# Antibody mutations at the interface with a Mut7-C domain-containing protein

The target is a ubiquitin Mut7-C domain-containing protein from Bacillota, possibly just one domain of it.

Target sequence: MLITIELKGQLIWCVDKKKTIPIETFEGNLKDLIILLRLPESEIGMILVNQKKEPLSYCVKDNDHIIIVPVVGGG

Starting antibody Fv, numbered sequentially along each chain: VH: QVQLQQSAAELARPGASVKMSCKASGYTFTKFEMHWVKQRPGQGLEWIGYIDPGDGDTEYNQNFKDKTTLTADKSSSTAYMQLNSLTSEDSAVYYCARSLPLQPLDYWGQGTLVTVSA VL: DIVLTQSPASLAVSLGQRATISCRASESDTDGSFTLFNWFQQTPGQPPKLLIYGAMFLKSGVPARFSGSGSGTDFSLNIHPMEEDDTAMYFCQQYRGNIYTFGGGTKLEIK

A model of the two together, with the target as the first chain:
Amino acid sequence: MLITIELKGQLIWCVDKKKTIPIETFEGNLKDLIILLRLPESEIGMILVNQKKEPLSYCVKDNDHIIIVPVVGGG
Amino acid sequence: QVQLQQSAAELARPGASVKMSCKASGYTFTKFEMHWVKQRPGQGLEWIGYIDPGDGDTEYNQNFKDKTTLTADKSSSTAYMQLNSLTSEDSAVYYCARSLPLQPLDYWGQGTLVTVSA
Amino acid sequence: DIVLTQSPASLAVSLGQRATISCRASESDTDGSFTLFNWFQQTPGQPPKLLIYGAMFLKSGVPARFSGSGSGTDFSLNIHPMEEDDTAMYFCQQYRGNIYTFGGGTKLEIK
């Protein structure tokens, strides 16, 4: 099972500056994914799955393209 | 189905070199790092290094830098490890294992036994 | 320069009971490098097998009686209930800054 993670802005610093991360070994929801990637939840503004905003409870599926967008200043 | 098929056991004399192989199938060889791991009999695991078959980039454990050379052949989907200047300390099983960057060693070969004796 | 210290080196556990294996990293991550902590099982004559990745996530096909926890420098693998097939060597492993480090291993067997 393969998914693609694209990280925006300052979030890349959490993953050794990688902007795009293919992941093959993973099962879970978006909350599990941000824990695996060591991303602080407080720094995440929203997550897009296949260009649609999804909650952290979204269960990740094969071939998902996931974009993780940081918070922008007070909001 | 991901498979890493390693070459047969090697018997060598002190001072010689051996070159072993790890043939990958069931996935895109150039998208994954190929790692090598040493295990002496009854002992733990020791990371040797990896090669990125896509661009030939390598990273070595400091303890193996002068002992080993990692190469890969994209056309045959095969990674190679050469051990030089063999001593009895090099007698071990050597595993190949793959990973994506920032991800675990998820599939391992069956191991190649190297025995160094006079 | 990371050392992973596993404890205990050997453990015997009765069928159905809980086995707990600990692993401690010698350094905390202070330079912001990405870190991944994993557990492997190895039965005699077999290659290591990935059990848990990212401290707590089970590899597909691994039974739910295995669980992992921990963060920073202290990590644990739990097996409950202990079954006969769980007799093996267990290794913790850390990825950090493109460097892979293994713990010394814990031999787990039925009491």
């Amino acid at each position: 099972m393969l998914i693609t993670i694209e990280l925006k802005g300052q979030l890349i610093w959490c993953v050794d500056k990688k902007k795009t991360i293919p992941i093959e070994t993973f099962e879970g929801n978006l909350k599990d994914l941000i824990i695996l990637l060591r991303l602080p939840e407080s720094e995440i503004g929203m997550i897009l799955v296949n260009q649609k905003k999804e909650p952290l409870s979204y269960c990740v599926k094969d071939n998902d393209h996931i974009i993780i967008v940081p918070v922008v200043g007070g909001g | 189905q991901v498979q890493l098929q390693q070459s047969a056991a090697e018997l060598a004399r002190p001072g010689a070199s051996v070159k072993m192989s790890c043939k990958a199938s069931g996935y895109t060889f150039t998208k994954f790092e190929m790692h090598w791991v040493k295990q002496r009999p009854g002992q733990g695991l020791e990371w040797i290094g990896y090669i990125d078959p896509g661009d030939g980039d390598t990273e070595y454990n400091q303890n193996f830098k002068d002992k080993t050379t990692l190469t890969a052949d994209k056309s045959s989907s095969t990674a190679y490890m050469q051990l030089n200047s063999l001593t009895s300390e090099d007698s071990a099983v050597y595993y190949c294992a793959r990973s994506l960057p920032l991800q675990p060693l998820d599939y391992w070969g069956q191991g190649t036994l190297v025995t160094v004796s006079a | 320069d990371i050392v992973l210290t596993q404890s205990p080196a050997s453990l015997a556990v009765s069928l159905g009971q809980r086995a707990t294996i600990s692993c401690r990293a010698s350094e905390s991550d202070t330079d912001g490098s990405f870190t991944l902590f994993n557990w492997f099982q190895q039965t005699p004559g077999q290659p290591p097998k990935l059990l848990i990745y990212g401290a707590m996530f089970l590899k597909s096909g691994v039974p739910a009686r295995f669980s992992g926890s921990g963060s920073g420098t202290d990590f644990s693998l739990n097996i409950h209930p202990m079954e006969e097939d769980d007799t093996a060597m267990y290794f913790c492993q850390q990825y950090r800054g493109n460097i892979y480090t293994f713990g010394g291993g814990t031999k787990l067997e039925i009491k």

All structures and binding outcomes here are computed predictions, not measurements.

## Light-chain loops L1 and L3

Round 1. Is light T35P/N98Y predicted to be deleterious to binding?

Prediction: Yes, severely. Light T35 grazes target R38, while light N98 has no stable contact. The variant cannot be placed reliably. Proline may distort CDR-L1, but either mutation could be responsible.

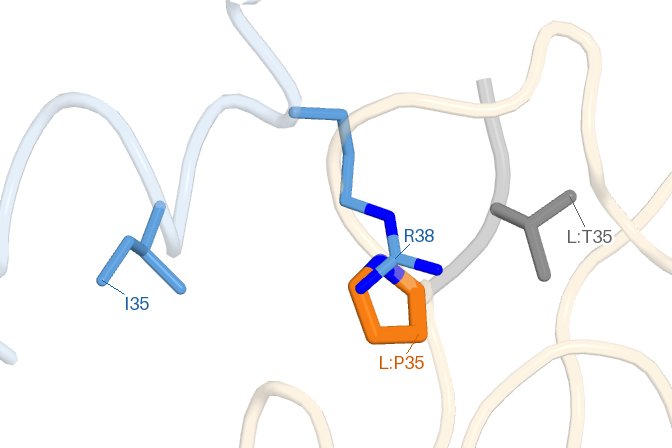
Light T35P overlaid on the earlier pose near target I35 and R38, with the old side chain gray, the new one orange and target residues blue. In every panel, a dashed line is a polar contact in that particular model; the text counts only contacts that most of the models share.

Round 2. Does the modelled antibody bind better with light T30S?

Prediction: No, about the same. Neither side chain makes steady contact, so the lost methyl group probably matters little. Light T35 gains a hydrogen bond to target R38, but the starting design remains the running best.

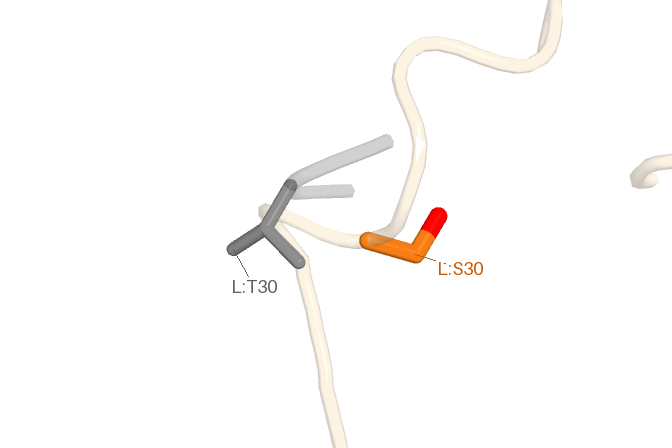
Light T30S, with no target residue close enough to draw.

## Around the heavy-chain loops

Round 3. True or false: heavy L102I with light S60Y strengthens predicted binding.

Prediction: False; binding is essentially unchanged. Heavy 102 in CDR-H3 keeps target K18 and trades V15 for I21. Light 60 only brushes target E27 either way. Heavy Q103 loses its hydrogen bonds to the backbone of target P22 and E24. Neither mutation is kept.

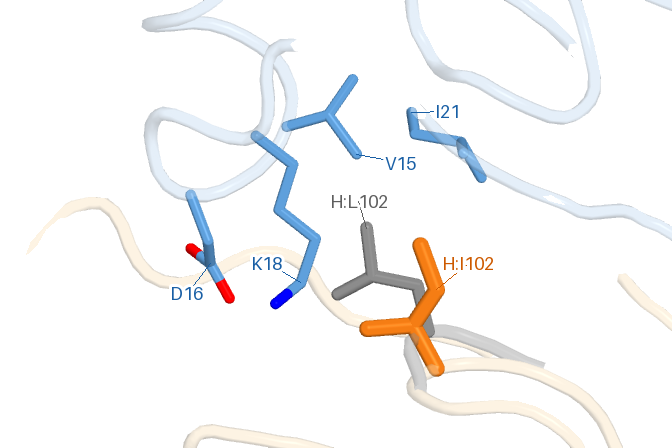
Heavy L102I beside target V15, D16, K18 and I21.

Round 4. Is heavy R98N/L102W deleterious in the model?

Prediction: Yes, strongly, and no dependable pose emerges. Asparagine cannot reproduce the salt bridge from heavy R98 to target E24, and tryptophan may crowd the space leucine fills against target V15 and K18. Their effects cannot be separated.

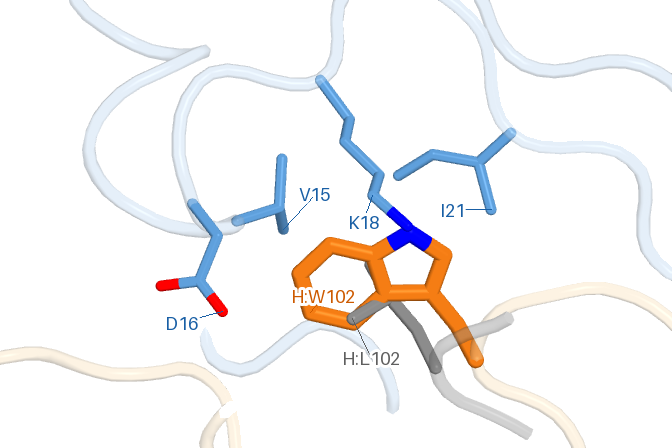
Heavy L102W beside target V15, D16, K18 and I21.

Round 5. Is the antibody expected to bind better with heavy L100H?

Prediction: No, worse. Leucine lies along target P22, I23 and E24, whereas the more polar histidine reaches only I23. The loop appears to shift: heavy L102 leaves target K18 for L36 and L37, and heavy Q103 bonds to the backbone of target T25 instead of P22 and E24.

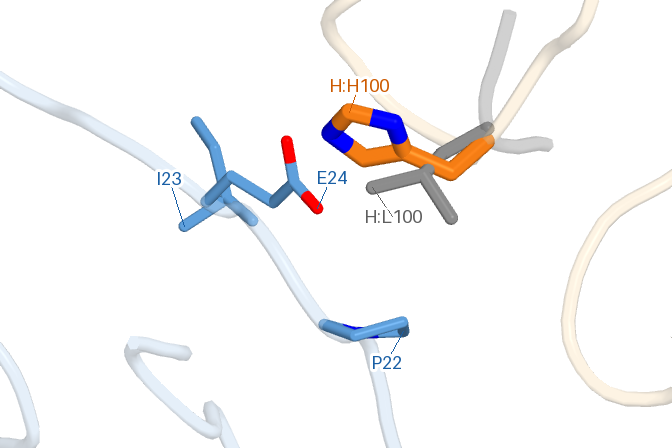
Heavy L100H beside target P22, I23 and E24.

Round 6. True or false: heavy F32W strengthens computed binding.

Prediction: False; binding gets much weaker. This CDR-H1 phenylalanine rests against target E24. Tryptophan leaves the pose uncertain, perhaps because its larger ring does not fit beside the salt bridge.

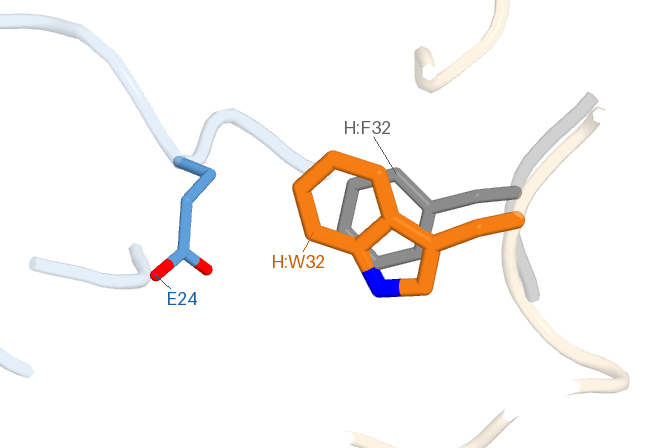
Heavy F32W beside target E24.

## Facing the target's helical residues

Round 7. Is light G54V/F57L predicted to be deleterious?

Prediction: Yes, highly. In CDR-L2, light G54 skims target L36 and light F57 covers target D32, I35 and L36. The variant has no trustworthy pose. Added bulk at 54, the missing ring at 57, or both could explain this.

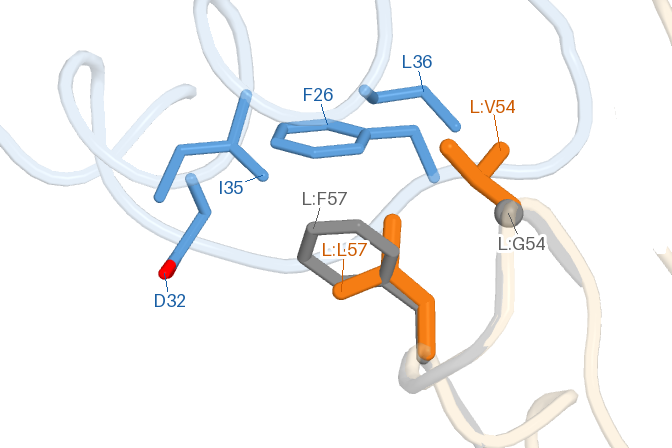
Light G54V/F57L overlaid on the earlier pose near target F26, D32, I35 and L36.

Round 8. Does the modelled antibody bind better with light F57R?

Prediction: No, far worse. Arginine might in principle pair with target D32, but no reliable complex forms. The nonpolar target I35 and L36 probably need the broad, uncharged face of phenylalanine.

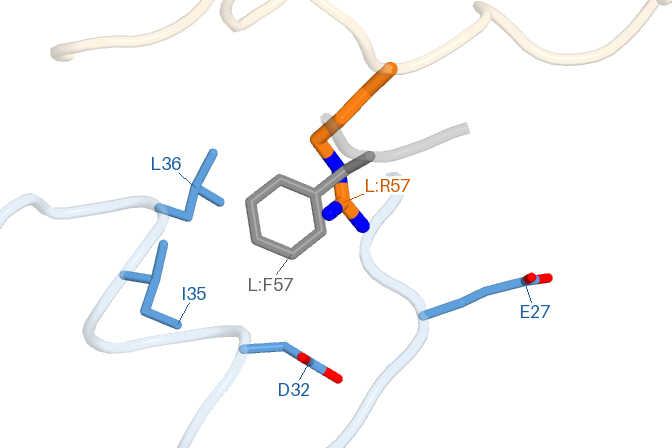
Light F57R beside target E27, D32, I35 and L36.

Round 9. True or false: light L36I strengthens predicted binding.

Prediction: False; binding gets weaker. Both side chains at this CDR-L1 position make only marginal contact with target L36, so the contacts do not explain the loss. The starting design is still the running best.

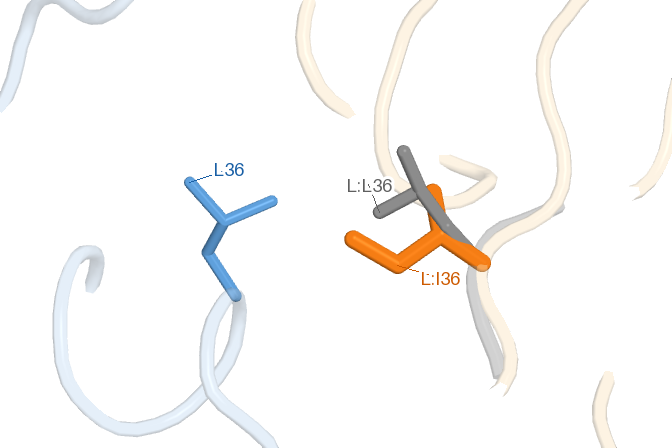
Light L36I beside target L36.

## CDR-H3 and the surrounding light-chain loops

Round 10. Is heavy D106I deleterious in the model?

Prediction: No; it is advantageous. Aspartate hydrogen-bonds to target T25 but sits near the like-charged target E24. Isoleucine packs against both. Relief of repulsion plausibly outweighs the lost bond, along with the contacts lost between heavy L100 and target I23 and between heavy P104 and target T25. This variant becomes the running best.

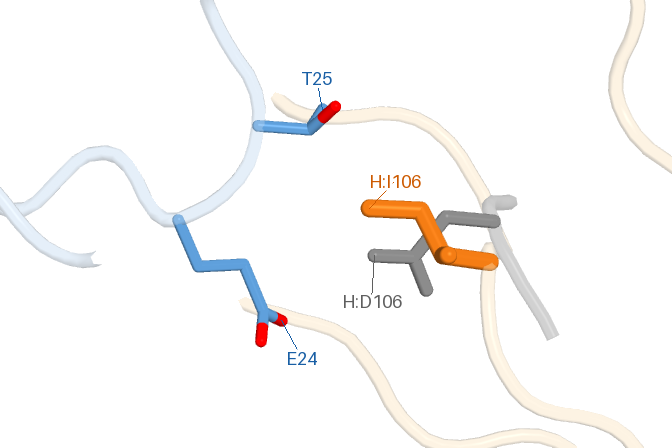
Heavy D106I beside target E24 and T25.

Round 11. Is the antibody expected to bind better with heavy L100W/I106E?

Prediction: No, much worse. Tryptophan contacts target P22, as leucine does. Glutamate touches and hydrogen-bonds to target T25 but lacks isoleucine's packing against E24. Restoring negative charge here is a plausible cause, though tryptophan may contribute.

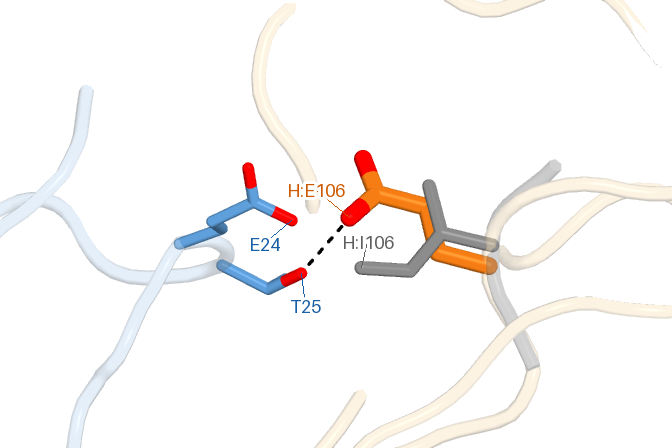
Heavy I106E beside target E24 and T25.

Round 12. True or false: heavy Q103R with light G32K strengthens computed binding.

Prediction: False; binding gets far weaker, with no credible pose. Heavy Q103 hydrogen-bonds to the backbone of target P22 and E24 and lies against I23, an arrangement the longer arginine may not manage. Light G32 only skirts target D16, and lysine there could also be at fault.

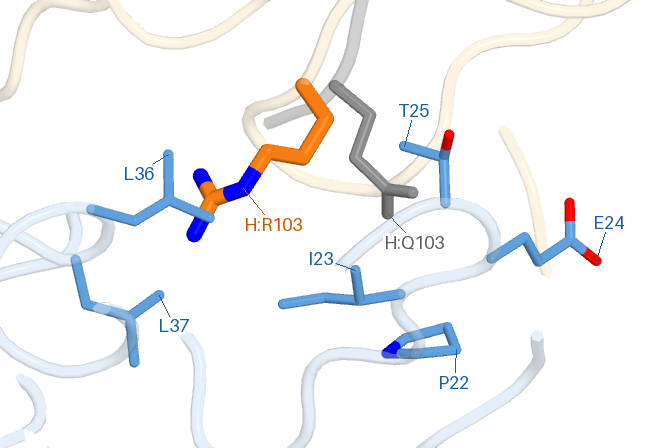
Heavy Q103R beside target P22, I23, E24, T25, L36 and L37.

Round 13. Is heavy R98N with light G54Y predicted to be deleterious?

Prediction: Yes, severely, and the pose is unresolved. The pair removes the charge that partners target E24 and puts a large ring where glycine just reaches target L36. Both positions have appeared in earlier large losses, but never alone.

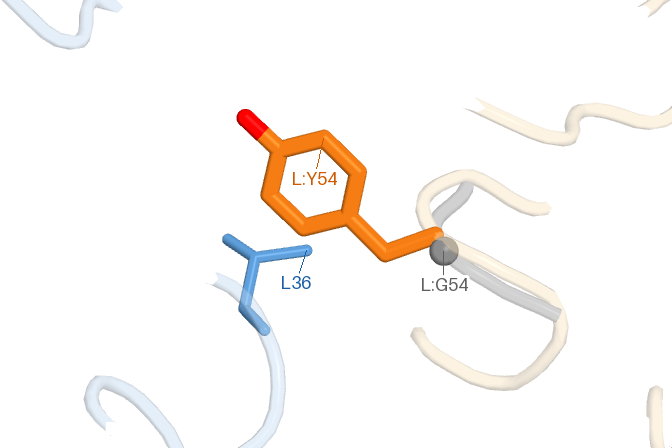
Light G54Y overlaid on the earlier pose near target L36.

Round 14. Does the modelled antibody bind better with heavy L102D and light S33L?

Prediction: No, far worse. Heavy 102 exchanges packing against target K18 and I21 for a salt bridge to K18. Light 33, previously just touching target D16, now meets V15 and I21. Light F34 loses target V15, R38 and its backbone bond to D16, while gaining L36. The new contacts, including a backbone bond from light D29 to target R38, apparently cannot offset this rearrangement.

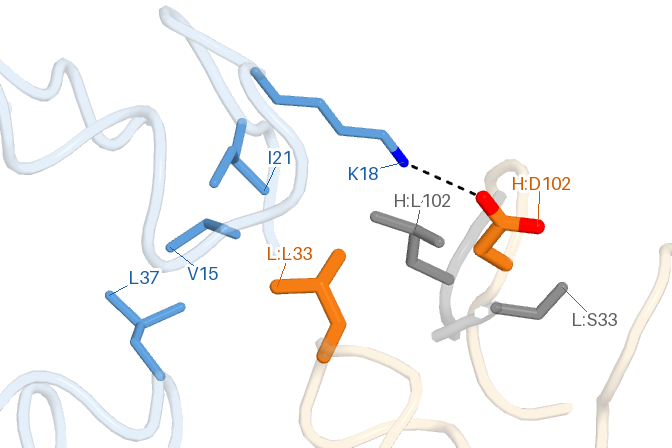
Light S33L and heavy L102D near target V15, K18, I21 and L37, with the old binder overlaid on the new pose.

## Around target T25 and the hydrophobic surface

Round 15. True or false: light K59S strengthens predicted binding.

Prediction: False; binding gets weaker. This CDR-L2 lysine packs against target T25, which serine scarcely reaches. Side-chain length probably matters here. The running best still carries only heavy D106I.

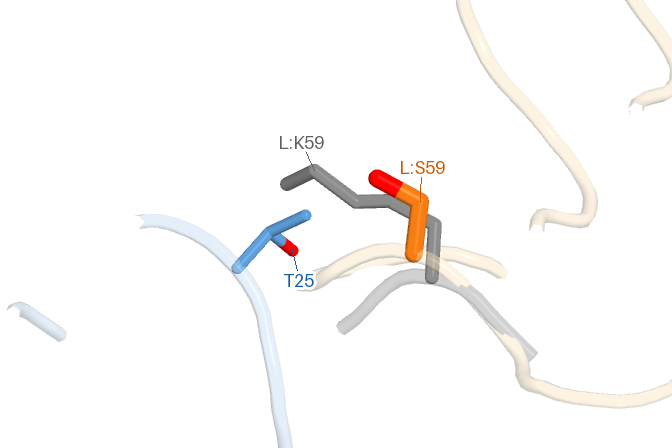
Light K59S beside target T25.

Round 16. Is heavy L102I with light L36M deleterious in the model?

Prediction: No; it is advantageous. Heavy 102 keeps target K18 but loses I21, while light 36 goes from grazing target L36 to packing against it. Flexible, unbranched methionine may reach where leucine and isoleucine do not, although neither mutation is tested alone. Both join the running best.

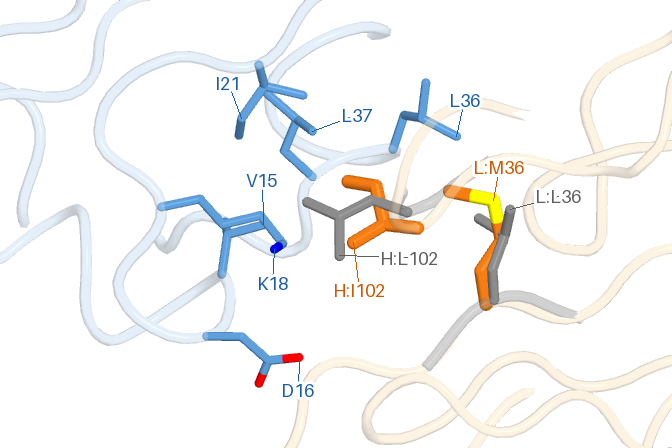
Heavy L102I and light L36M near target V15, D16, K18, I21, L36 and L37.

Round 17. Is the antibody expected to bind better with light F34T/G97R?

Prediction: No, much worse. Light F34 spans target V15, L37 and R38, whereas threonine touches only D16, bonding to its backbone. Arginine at light 97 loses glycine's faint contact with D16. Heavy Q103 also loses its backbone partners, despite new bonds from light D29 and Y53 to the target. The missing aromatic ring is a likely but unproven cause.

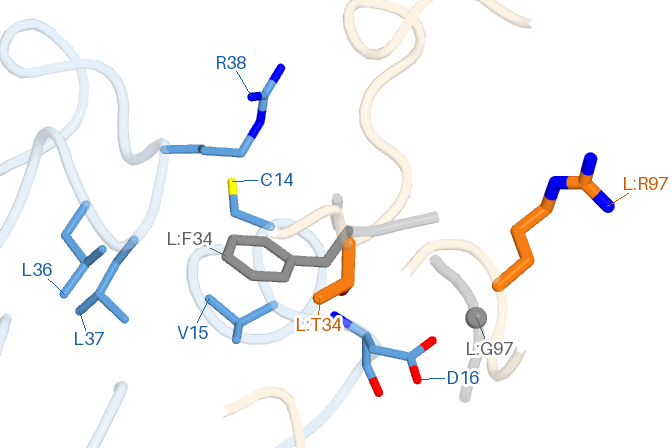
Light F34T/G97R near target C14, V15, D16, L36, L37 and R38.

Round 18. True or false: heavy I106T strengthens computed binding.

Prediction: True, binding improves. Threonine replaces packing against target T25 with a hydrogen bond, seemingly recovering aspartate's advantage without its charge. Heavy L100 regains target I23, heavy P104 regains target T25, and heavy Q103 trades the backbone of target P22 for that of T25. The mutation is kept.

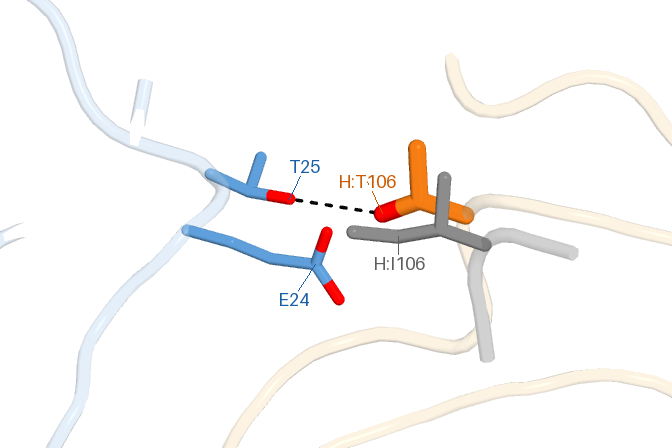
Heavy I106T beside target E24 and T25.

## What the predictions favor

The best design overall carries heavy L102I/D106T and light L36M. It is predicted to bind far better than the start, with a confidently modelled interface.

Final sequence: VH: QVQLQQSAAELARPGASVKMSCKASGYTFTKFEMHWVKQRPGQGLEWIGYIDPGDGDTEYNQNFKDKTTLTADKSSSTAYMQLNSLTSEDSAVYYCARSLPIQPLTYWGQGTLVTVSA VL: DIVLTQSPASLAVSLGQRATISCRASESDTDGSFTMFNWFQQTPGQPPKLLIYGAMFLKSGVPARFSGSGSGTDFSLNIHPMEEDDTAMYFCQQYRGNIYTFGGGTKLEIK

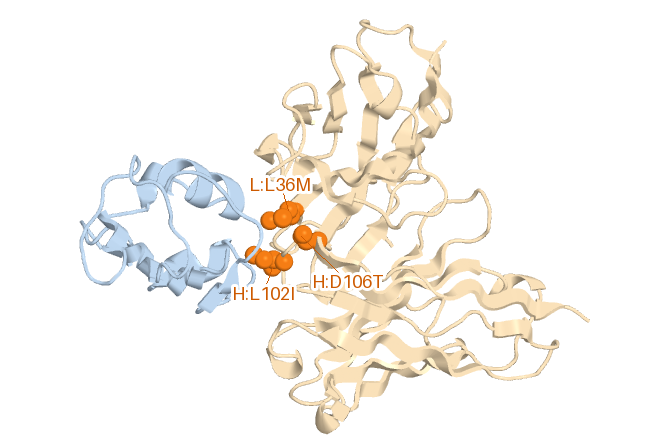
The final complex, with the target pale blue, the binder pale orange and side chains that differ from the start as orange spheres.

Around target E24 and T25, the predictions favor an uncharged residue at heavy 106, ideally a small hydrogen-bonding threonine, with the salt-bridging heavy R98 and long light K59 retained. Along target K18 and I21 to I23, they favor aliphatic side chains at heavy 100 and 102, with heavy Q103 bonding to the neighbouring target backbone.

The target's nonpolar surface appears to want aromatic cover: light F34 over V15 and L37, framework light Y53 over F26 and L36, and light F57 over I35 and L36. Methionines at light 36 and 56 complete that packing.

The models argue against negative charge near target E24, arginine at light 57, tryptophan at heavy 32, histidine at heavy 100, isoleucine at light 36 and serine at light 59. Enlarging light G54, shrinking light F34 and replacing heavy R98 or Q103 also look risky, though that evidence comes only from paired mutations.